The target was a bacterial ABM domain-containing protein, with the sequence: MERIVIVAYKPFKGKENQLMELSTSHWKTLHDLGLVSDRRPILMQAKDKTVIEVFGWKSKQAMEEAHSNPTMNKMWSAYAEVCQYIPIGSVEEANALFSEFNPLEI

The starting binder was an antibody Fv, with the sequence: VH: QVQLVQSGAEVKKPGSSVKVSCKASGYTFTKYDMHWVRQAPGQGLEWIGVINPIQDFSAYNQKFKGRATITADKSTSTAYMELSSLRSEDTAVYYCARAPYIGYYDENDVDVWGQGTLVTVSS VL: QIQLTQSPSSLSASVGDRVTITCSASPSVQLLYWYQQKPGKAPKAWIYKASNLASGVPSRFSGSGSGTDYTLTISSLQPEDFATYYCQQHNWFRWTFGGGTKVEIK

Predicted starting complex, target first:
Amino acid sequence: MERIVIVAYKPFKGKENQLMELSTSHWKTLHDLGLVSDRRPILMQAKDKTVIEVFGWKSKQAMEEAHSNPTMNKMWSAYAEVCQYIPIGSVEEANALFSEFNPLEI
Amino acid sequence: QVQLVQSGAEVKKPGSSVKVSCKASGYTFTKYDMHWVRQAPGQGLEWIGVINPIQDFSAYNQKFKGRATITADKSTSTAYMELSSLRSEDTAVYYCARAPYIGYYDENDVDVWGQGTLVTVSS
Amino acid sequence: QIQLTQSPSSLSASVGDRVTITCSASPSVQLLYWYQQKPGKAPKAWIYKASNLASGVPSRFSGSGSGTDYTLTISSLQPEDFATYYCQQHNWFRWTFGGGTKVEIK
Repeated sequence: MERIVIVAYKPFKGKENQLMELSTSHWKTLHDLGLVSDRRPILMQAKDKTVIEVFGWKSKQAMEEAHSNPTMNKMWSAYAEVCQYIPIGSVEEANALFSEFNPLEI
Repeated sequence: QVQLVQSGAEVKKPGSSVKVSCKASGYTFTKYDMHWVRQAPGQGLEWIGVINPIQDFSAYNQKFKGRATITADKSTSTAYMELSSLRSEDTAVYYCARAPYIGYYDENDVDVWGQGTLVTVSS
Repeated sequence: QIQLTQSPSSLSASVGDRVTITCSASPSVQLLYWYQQKPGKAPKAWIYKASNLASGVPSRFSGSGSGTDYTLTISSLQPEDFATYYCQQHNWFRWTFGGGTKVEIK
């Protein structure tokens, strides 16, 4: 069964552009690997430059398999150099009655 | 029951290498990351690095880059940490620790630690 | 990169005392953990995600904080609480530890 997630990446100071570069190819990489559904993803940005991604894993098993996929291990190692992986609840906009974000193009 | 059993204490001379083993049981070895952490006498915990056993993917604390090599043998469910060019300040207890993959951290899926391996570097 | 600074490095207190240990993060972090370590033993998970007690941890322990400032509190110190406490953060694959706080019973 599809598993929809909301993930948030808070860039380290000075690493905002590097995070953006990784984020524009992240979903497509997962999709080419057959790990995510065909549901069109949403990529967006908070005022503090946190990148937020909403997408659907094909299944819980696909989500687990991504963690042992060599392409994803390399990509997420690059993420680790440039950002923190944080809960959506720690994003300021997510705590407002009306959560607004800037859209990002994939 | 989940267990991590490490190899025994070692005494080494400066300039040599040490390879510590960590044999895992009670869980699916390839579903978890294995971390290595050391603790010098009277000092705090210091992260060395991590391996994902399926992909033989490793990442290291920059302090140890070039000296530490973390490997895993899936067939024996055993992880290894090798430290080369030993110095007296490398005297420490070395721990392995099993942790969930990134993104799966949960209140019930906490890390499990080995008993520690004392490595003494003396001339 | 992430740095965790614990304070104090050591303290002595009497049974029944309220004890507070702090962990300061630079930069701000979200998922902070606490470990208890007794002499000659491996560390044990104690508090996860800043405020959640691990299984078997007595209710006299609590954790709080967010962002840059986190605390571990023991409401009424007991003899078995003699230990060193470490804060820890993990970001992607990387672990960072605080320097530890040694709690000694008078």

The site combined helical target residues (H67, P70, N73, K74, W76, S77, A80, E81 and S90), a stretch of strand (C83, Q84 and Y85) and loop residues (F12, I86 and P87). Binder residues are prefixed here with HC or LC for the heavy or light chain, and unprefixed residues belong to the target. Numbering is sequential along each chain and follows no antibody scheme. Every structure and every change in binding came from prediction, not from measurement. Each step was compared with the working design, the best variant up to that point. Initially this was the starting Fv, which could not be placed on the target with confidence.

The first step, HC N52D in CDR-H2, was predicted to be deleterious. It exchanged a neutral amide for a carboxylate of similar shape, but neither version had a dependable pose, so the cost could not be traced to a contact.

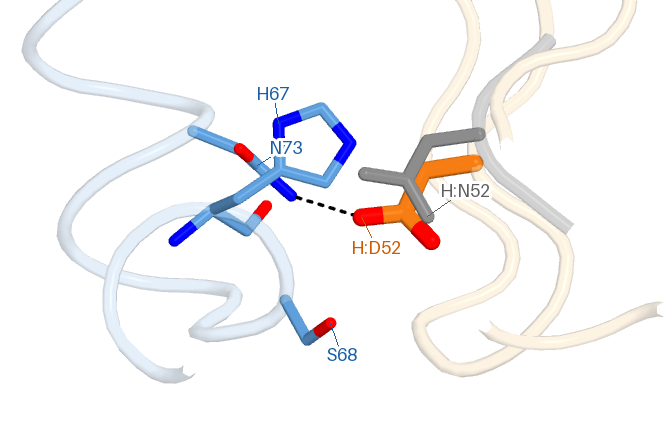
HC N52D is shown near target H67, S68 and N73, with the old side chain in gray, the new one in orange and target residues in blue. Each close-up shows one of several predicted models, with close polar atoms joined by dashes; the text goes by what most predictions agree on, which may be fewer bonds.

With LC W92I in CDR-L3, predicted affinity decreased. A broad indole ring gave way to a smaller, branched side chain, and the placement of the antibody remained uncertain.

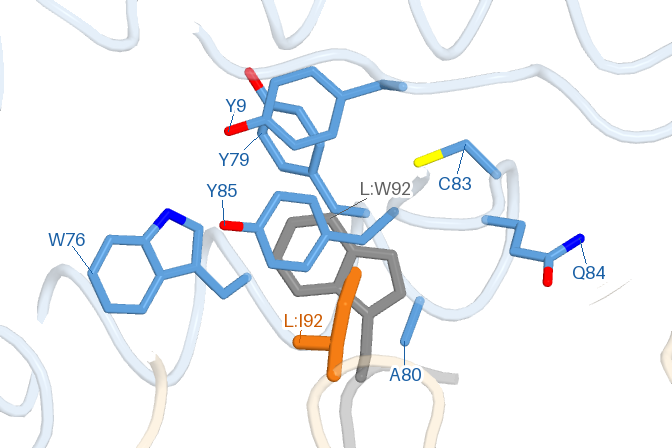
LC W92I is shown with target residues including W76, Y79 and Y85.

LC N91I+F93Y, on either side of that tryptophan, was also predicted to be deleterious. The pair removed an amide and added a hydroxyl. Their effects could not be separated, and no reliable complex was available to explain them.

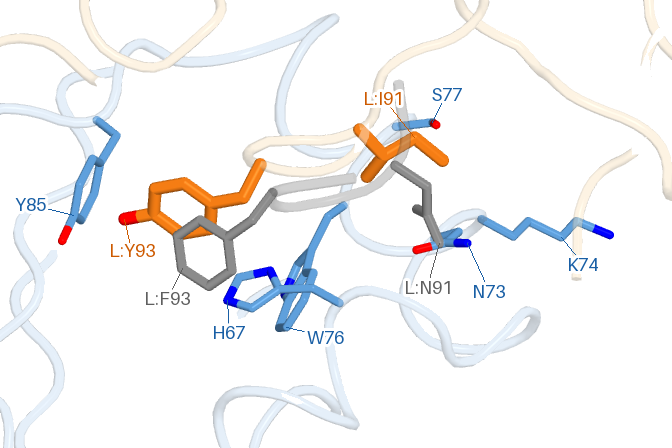
LC N91I+F93Y is shown near target N73, W76 and S77, with the old binder superposed on the new pose.

In CDR-L1, LC P27F lowered predicted affinity. Replacing proline with phenylalanine frees the backbone and adds bulk, but with the binding mode unresolved, neither effect could be singled out.

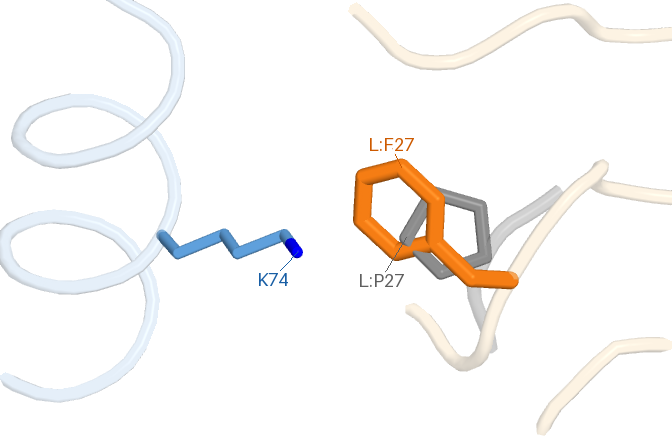
LC P27F is shown near target K74, with the old binder superposed on the new pose.

LC V29S, in the same loop, was predicted to be deleterious. It made a small hydrophobic residue polar and again yielded no trustworthy interface to interpret.

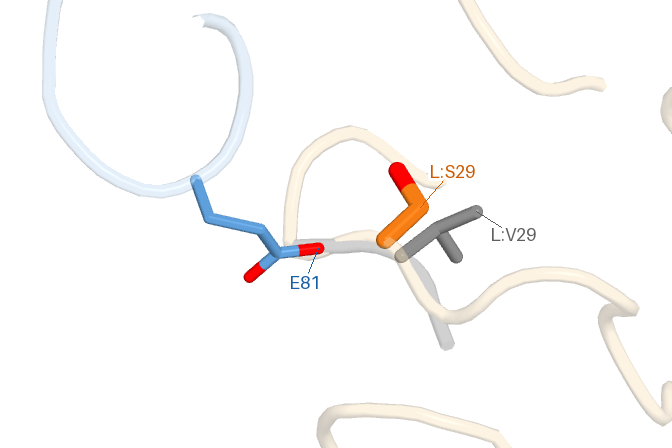
LC V29S is shown near target E81, with the old binder overlaid on the new pose.

Predicted affinity also decreased with LC N91L. Leucine is close to asparagine in size but lacks its hydrogen-bonding groups. The pose was too uncertain to show whether that mattered, and the starting Fv remained the working design.

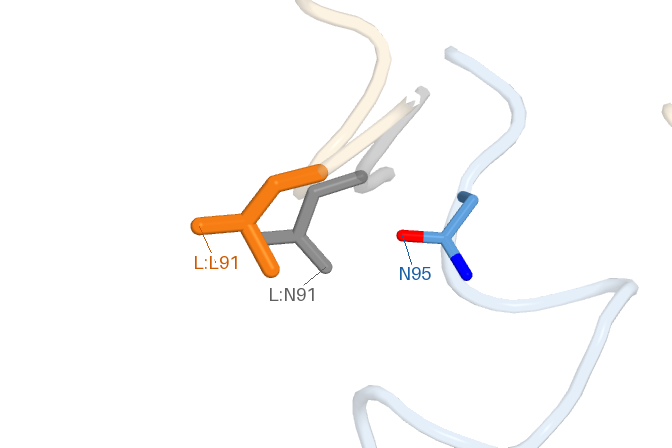
LC N91L is shown near target N95, with the old binder overlaid on the new pose.

HC Q55I in CDR-H2 was predicted to be beneficial and was carried forward. Whereas the glutamine version had no well-defined placement, the isoleucine lay against S68, P70 and N73 in a confidently modelled complex. A compact nonpolar side chain plausibly suited the ring of P70 better than a flexible amide, which must shed water to be buried.

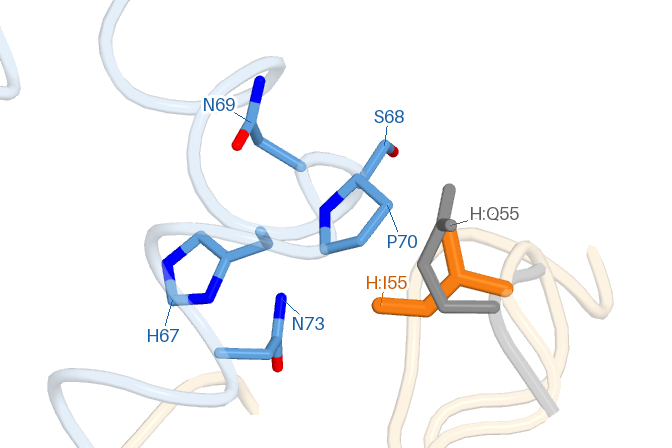
HC Q55I is shown with target residues including S68, P70 and N73.

On this new working design, HC Y101K + LC W92I caused a large decrease in predicted affinity. HC Y101, in CDR-H3, had rested against E64 and H67. LC W92 had sat among Y9, W76, Y79, A80, C83 and Y85 and formed a hydrogen bond to the C83 backbone. With both rings removed, the pose became uncertain again. Loss of aromatic packing at separate parts of the site was a likely cause, although the step did not apportion the damage.

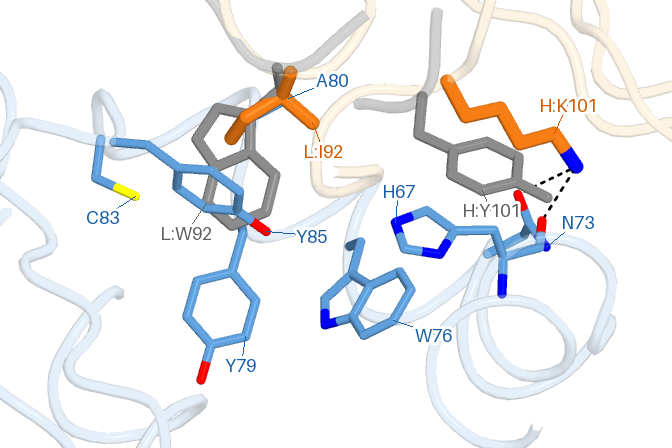
HC Y101K + LC W92I is shown with target residues including H67, W76, C83 and Y85.

LC P27V+W92L was predicted to be strongly deleterious. LC P27 had contacted F12, and LC W92 had occupied the largely aromatic patch between helix and strand. The variant could no longer be positioned reliably. Leucine retained hydrophobicity without the flat surface or hydrogen-bond donor of the indole, which may explain the result, but loss of the proline could also have contributed.

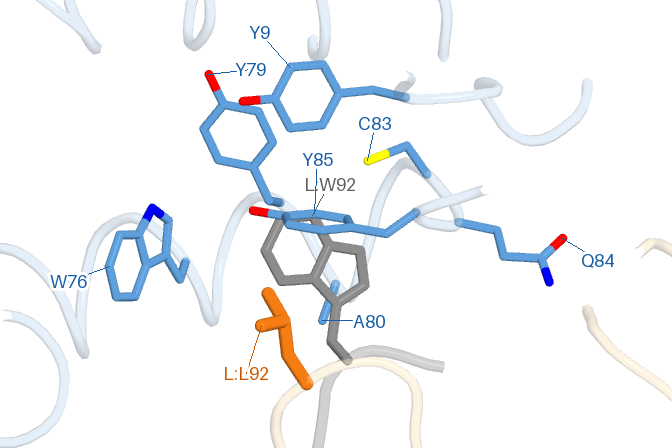
LC W92L is shown with target residues including Y9, W76, C83 and Y85.

LC F93H alone sharply decreased predicted affinity. The phenylalanine had leaned on W76 and S77, whereas the histidine variant had no dependable pose. The smaller, more polar ring may have given up that packing without placing a hydrogen-bonding group where it could compensate.

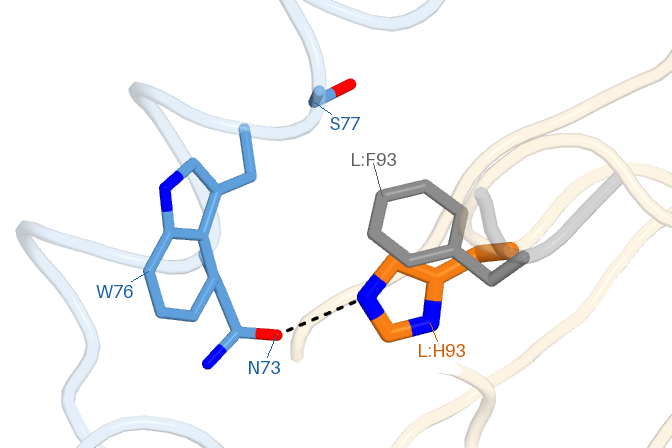
LC F93H is shown with target N73, W76 and S77.

LC W92I, now made singly in the presence of HC I55, was predicted to be deleterious. Isoleucine still touched W76, Y79, A80 and Y85, but it did not reach Y9 or C83 and could not form the backbone hydrogen bond. Elsewhere, LC R94 gained contact with A80, while HC I102 lost contact with W76. The comparison suggested that a small aliphatic group filled this patch incompletely, and the tryptophan was retained.

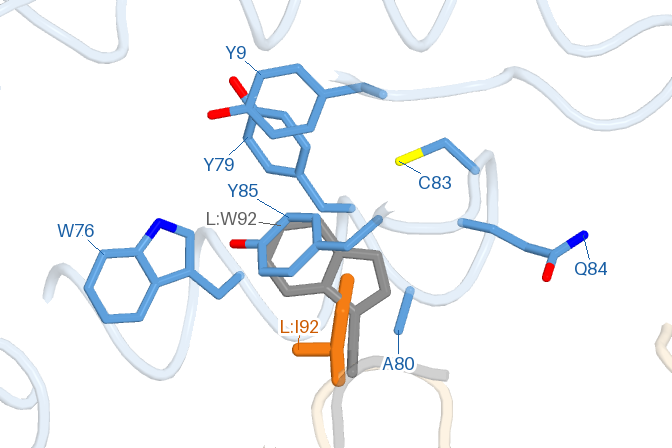
LC W92I is shown with target residues including Y9, W76, A80 and C83.

Predicted affinity increased with HC I54D in CDR-H2, and the substitution joined HC Q55I in the working design. Isoleucine had simply packed against S68, whereas aspartate kept that contact and added a hydrogen bond. A short polar side chain appeared to be the better partner for the serine, even though HC N52 lost its hydrogen bond to N73.

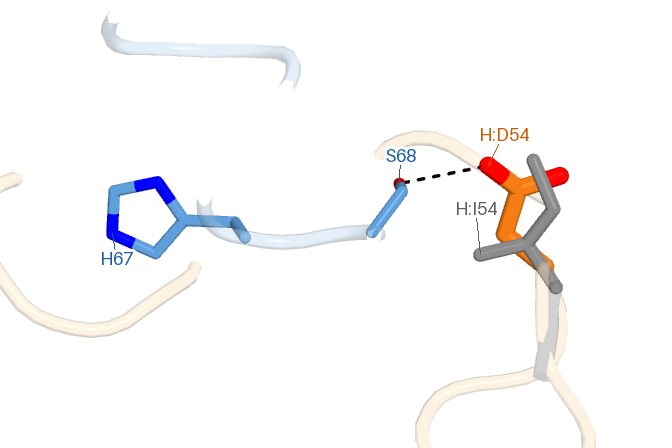
HC I54D is shown with target H67 and S68.

The next step, HC D54S + LC W92I, was predicted to be deleterious. HC S54 only grazed S68 and made no hydrogen bond to it. LC I92 kept Y79, A80 and Y85 but gave up Y9, W76 and C83. Around them, HC N52 regained its bond to N73, LC N91 exchanged a backbone bond to Y85 for one to A80, and LC Q30 left S90. Both substituted positions thus lost interactions, but because LC W92I had been unfavorable alone, the cost of the serine remained unknown.

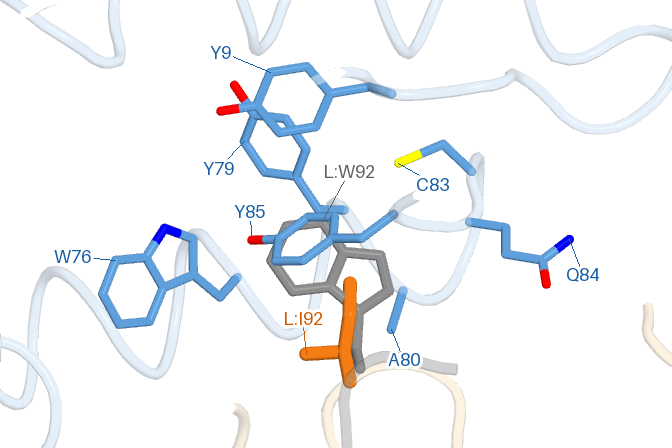
LC W92I is shown with target residues including Y79, A80, C83 and Y85.

With LC S28H in CDR-L1, predicted affinity decreased. Both residues bonded to Q84 through their own backbone, so the larger side chain brought no new interaction. Contacts between HC Y101 and H67 and between LC Q30 and S90 disappeared, which suggested that accommodating histidine disturbed the fit elsewhere.

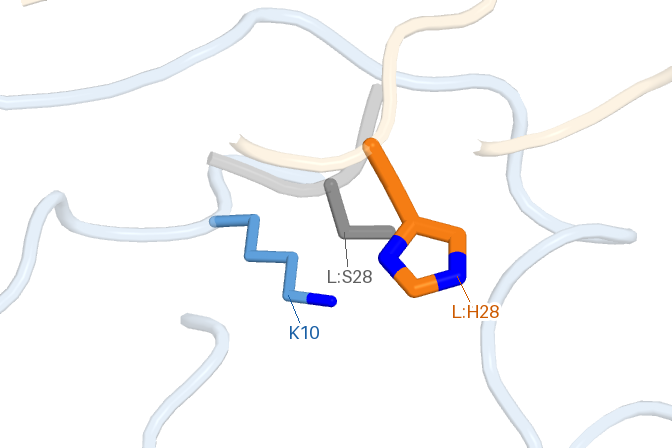
LC S28H is shown with target K10.

HC F57L in CDR-H2 was predicted to be deleterious. Phenylalanine and leucine both lay against N73, so the contacts did not account for the preference for the ring.

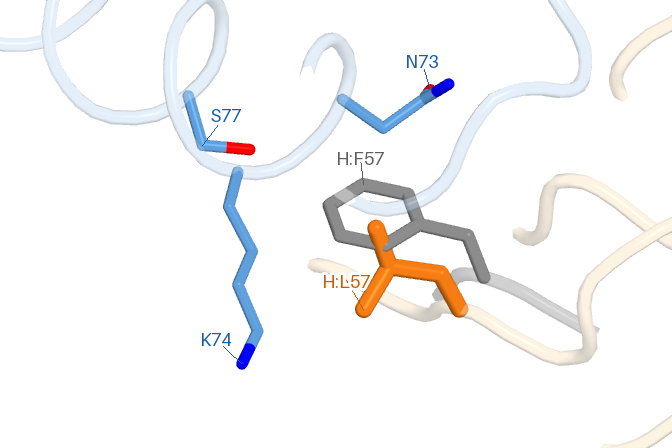
HC F57L is shown with target N73, K74 and S77.

LC F93Y was predicted to be neutral and was not adopted. In this working design the phenylalanine contacted S77, and tyrosine kept that contact while extending to A80. The added hydroxyl seemed to be tolerated, but it found no hydrogen-bond partner on the target.

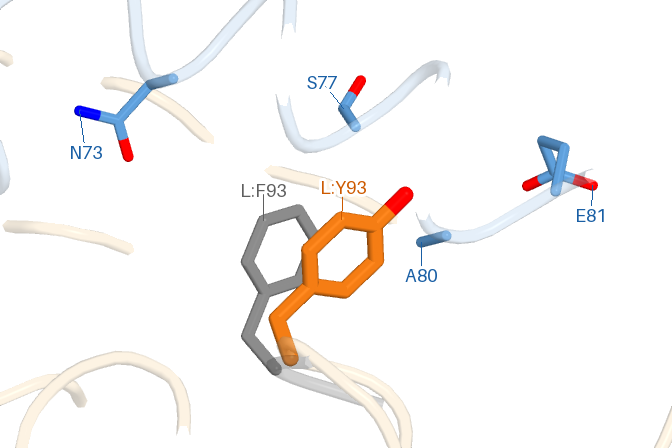
LC F93Y is shown with target N73, S77, A80 and E81.

LC W92Y+F93D produced a large increase in predicted affinity and became the working design. LC Y92 relinquished the tryptophan's contacts with Y9, Y79, A80 and C83, kept W76 and Y85, and added packing on S77 and a hydrogen bond to N73. LC D93 formed a hydrogen bond to S77, which phenylalanine had only touched.

The changes spread beyond these positions. LC N91 gained a bond to the A80 backbone, LC R94 gained one to the S77 backbone, and the framework residue HC K65 formed a salt bridge with E81. In exchange, HC D54 lost S68 entirely, and HC N52 lost a bond to the H67 backbone. CDR-L3 appeared to have settled into a more polar fit along the helix while keeping a ring against W76 and Y85. Neither substitution was made alone, so the gain belonged to the pair.

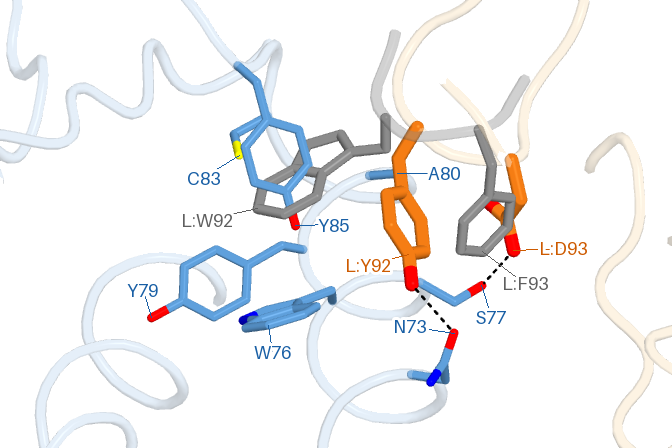
LC W92Y+F93D is shown with target residues including N73, W76, S77 and Y85.

LC D93I was predicted to be strongly deleterious. Isoleucine made only marginal contact with S77, where aspartate had both packed and bonded, and LC R94 also lost its hydrogen bonds to that serine and its backbone. Renewed contacts from HC D54 and HC I55 to S68, and from HC F57 to N73, did not compensate. Alongside LC Y92, the aspartate therefore seemed to support a polar network around S77, although the branched shape of isoleucine may have added to the penalty.

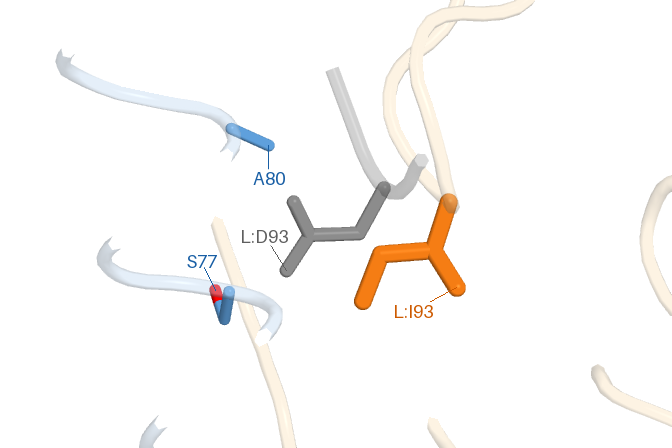
LC D93I is shown with target S77 and A80.

The best design overall carried HC I54D+Q55I and LC W92Y+F93D. It had a confidently modelled interface and far better predicted binding than the starting Fv.

Its sequence was: VH: QVQLVQSGAEVKKPGSSVKVSCKASGYTFTKYDMHWVRQAPGQGLEWIGVINPDIDFSAYNQKFKGRATITADKSTSTAYMELSSLRSEDTAVYYCARAPYIGYYDENDVDVWGQGTLVTVSS VL: QIQLTQSPSSLSASVGDRVTITCSASPSVQLLYWYQQKPGKAPKAWIYKASNLASGVPSRFSGSGSGTDYTLTISSLQPEDFATYYCQQHNYDRWTFGGGTKVEIK

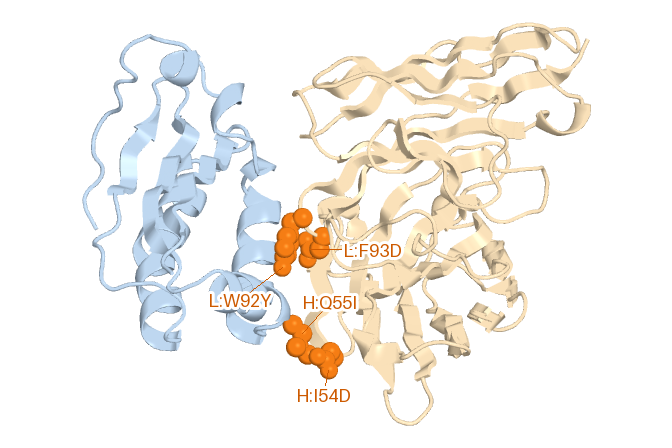
The whole final complex is shown with the target in pale blue, the binder in pale orange and the side chains that differ from the start as orange spheres.

For this target, the predictions favored an interface centered on CDR-L3. They preferred an aromatic residue at LC 92 against W76 and Y85, with the best result from tyrosine bonded to N73 and paired with aspartate at LC 93 bonded to S77. On either side, the amide of LC N91 engaged the backbone of A80, C83 and Y85, and LC R94 bonded to S77 and rested on E81. In CDR-H2 they favored a nonpolar isoleucine at HC 55 against P70 and N73, and phenylalanine at HC 57, which finally lay on K74 and S77. Aspartate was preferred to isoleucine at HC 54, although its S68 contact did not persist. HC Y101 and HC Y104 at H67, HC K65 at E81, and the LC N-terminus and CDR-L1 at F12, Q84 and P87 completed the modelled interface, but most of these were not tested individually.

The predictions disfavored aliphatic residues at LC 92, histidine or isoleucine at LC 93, histidine at LC 28 and leucine at HC 57. They also weighed against HC N52D, LC P27F, LC V29S and LC N91L, though only in a background whose pose was uncertain.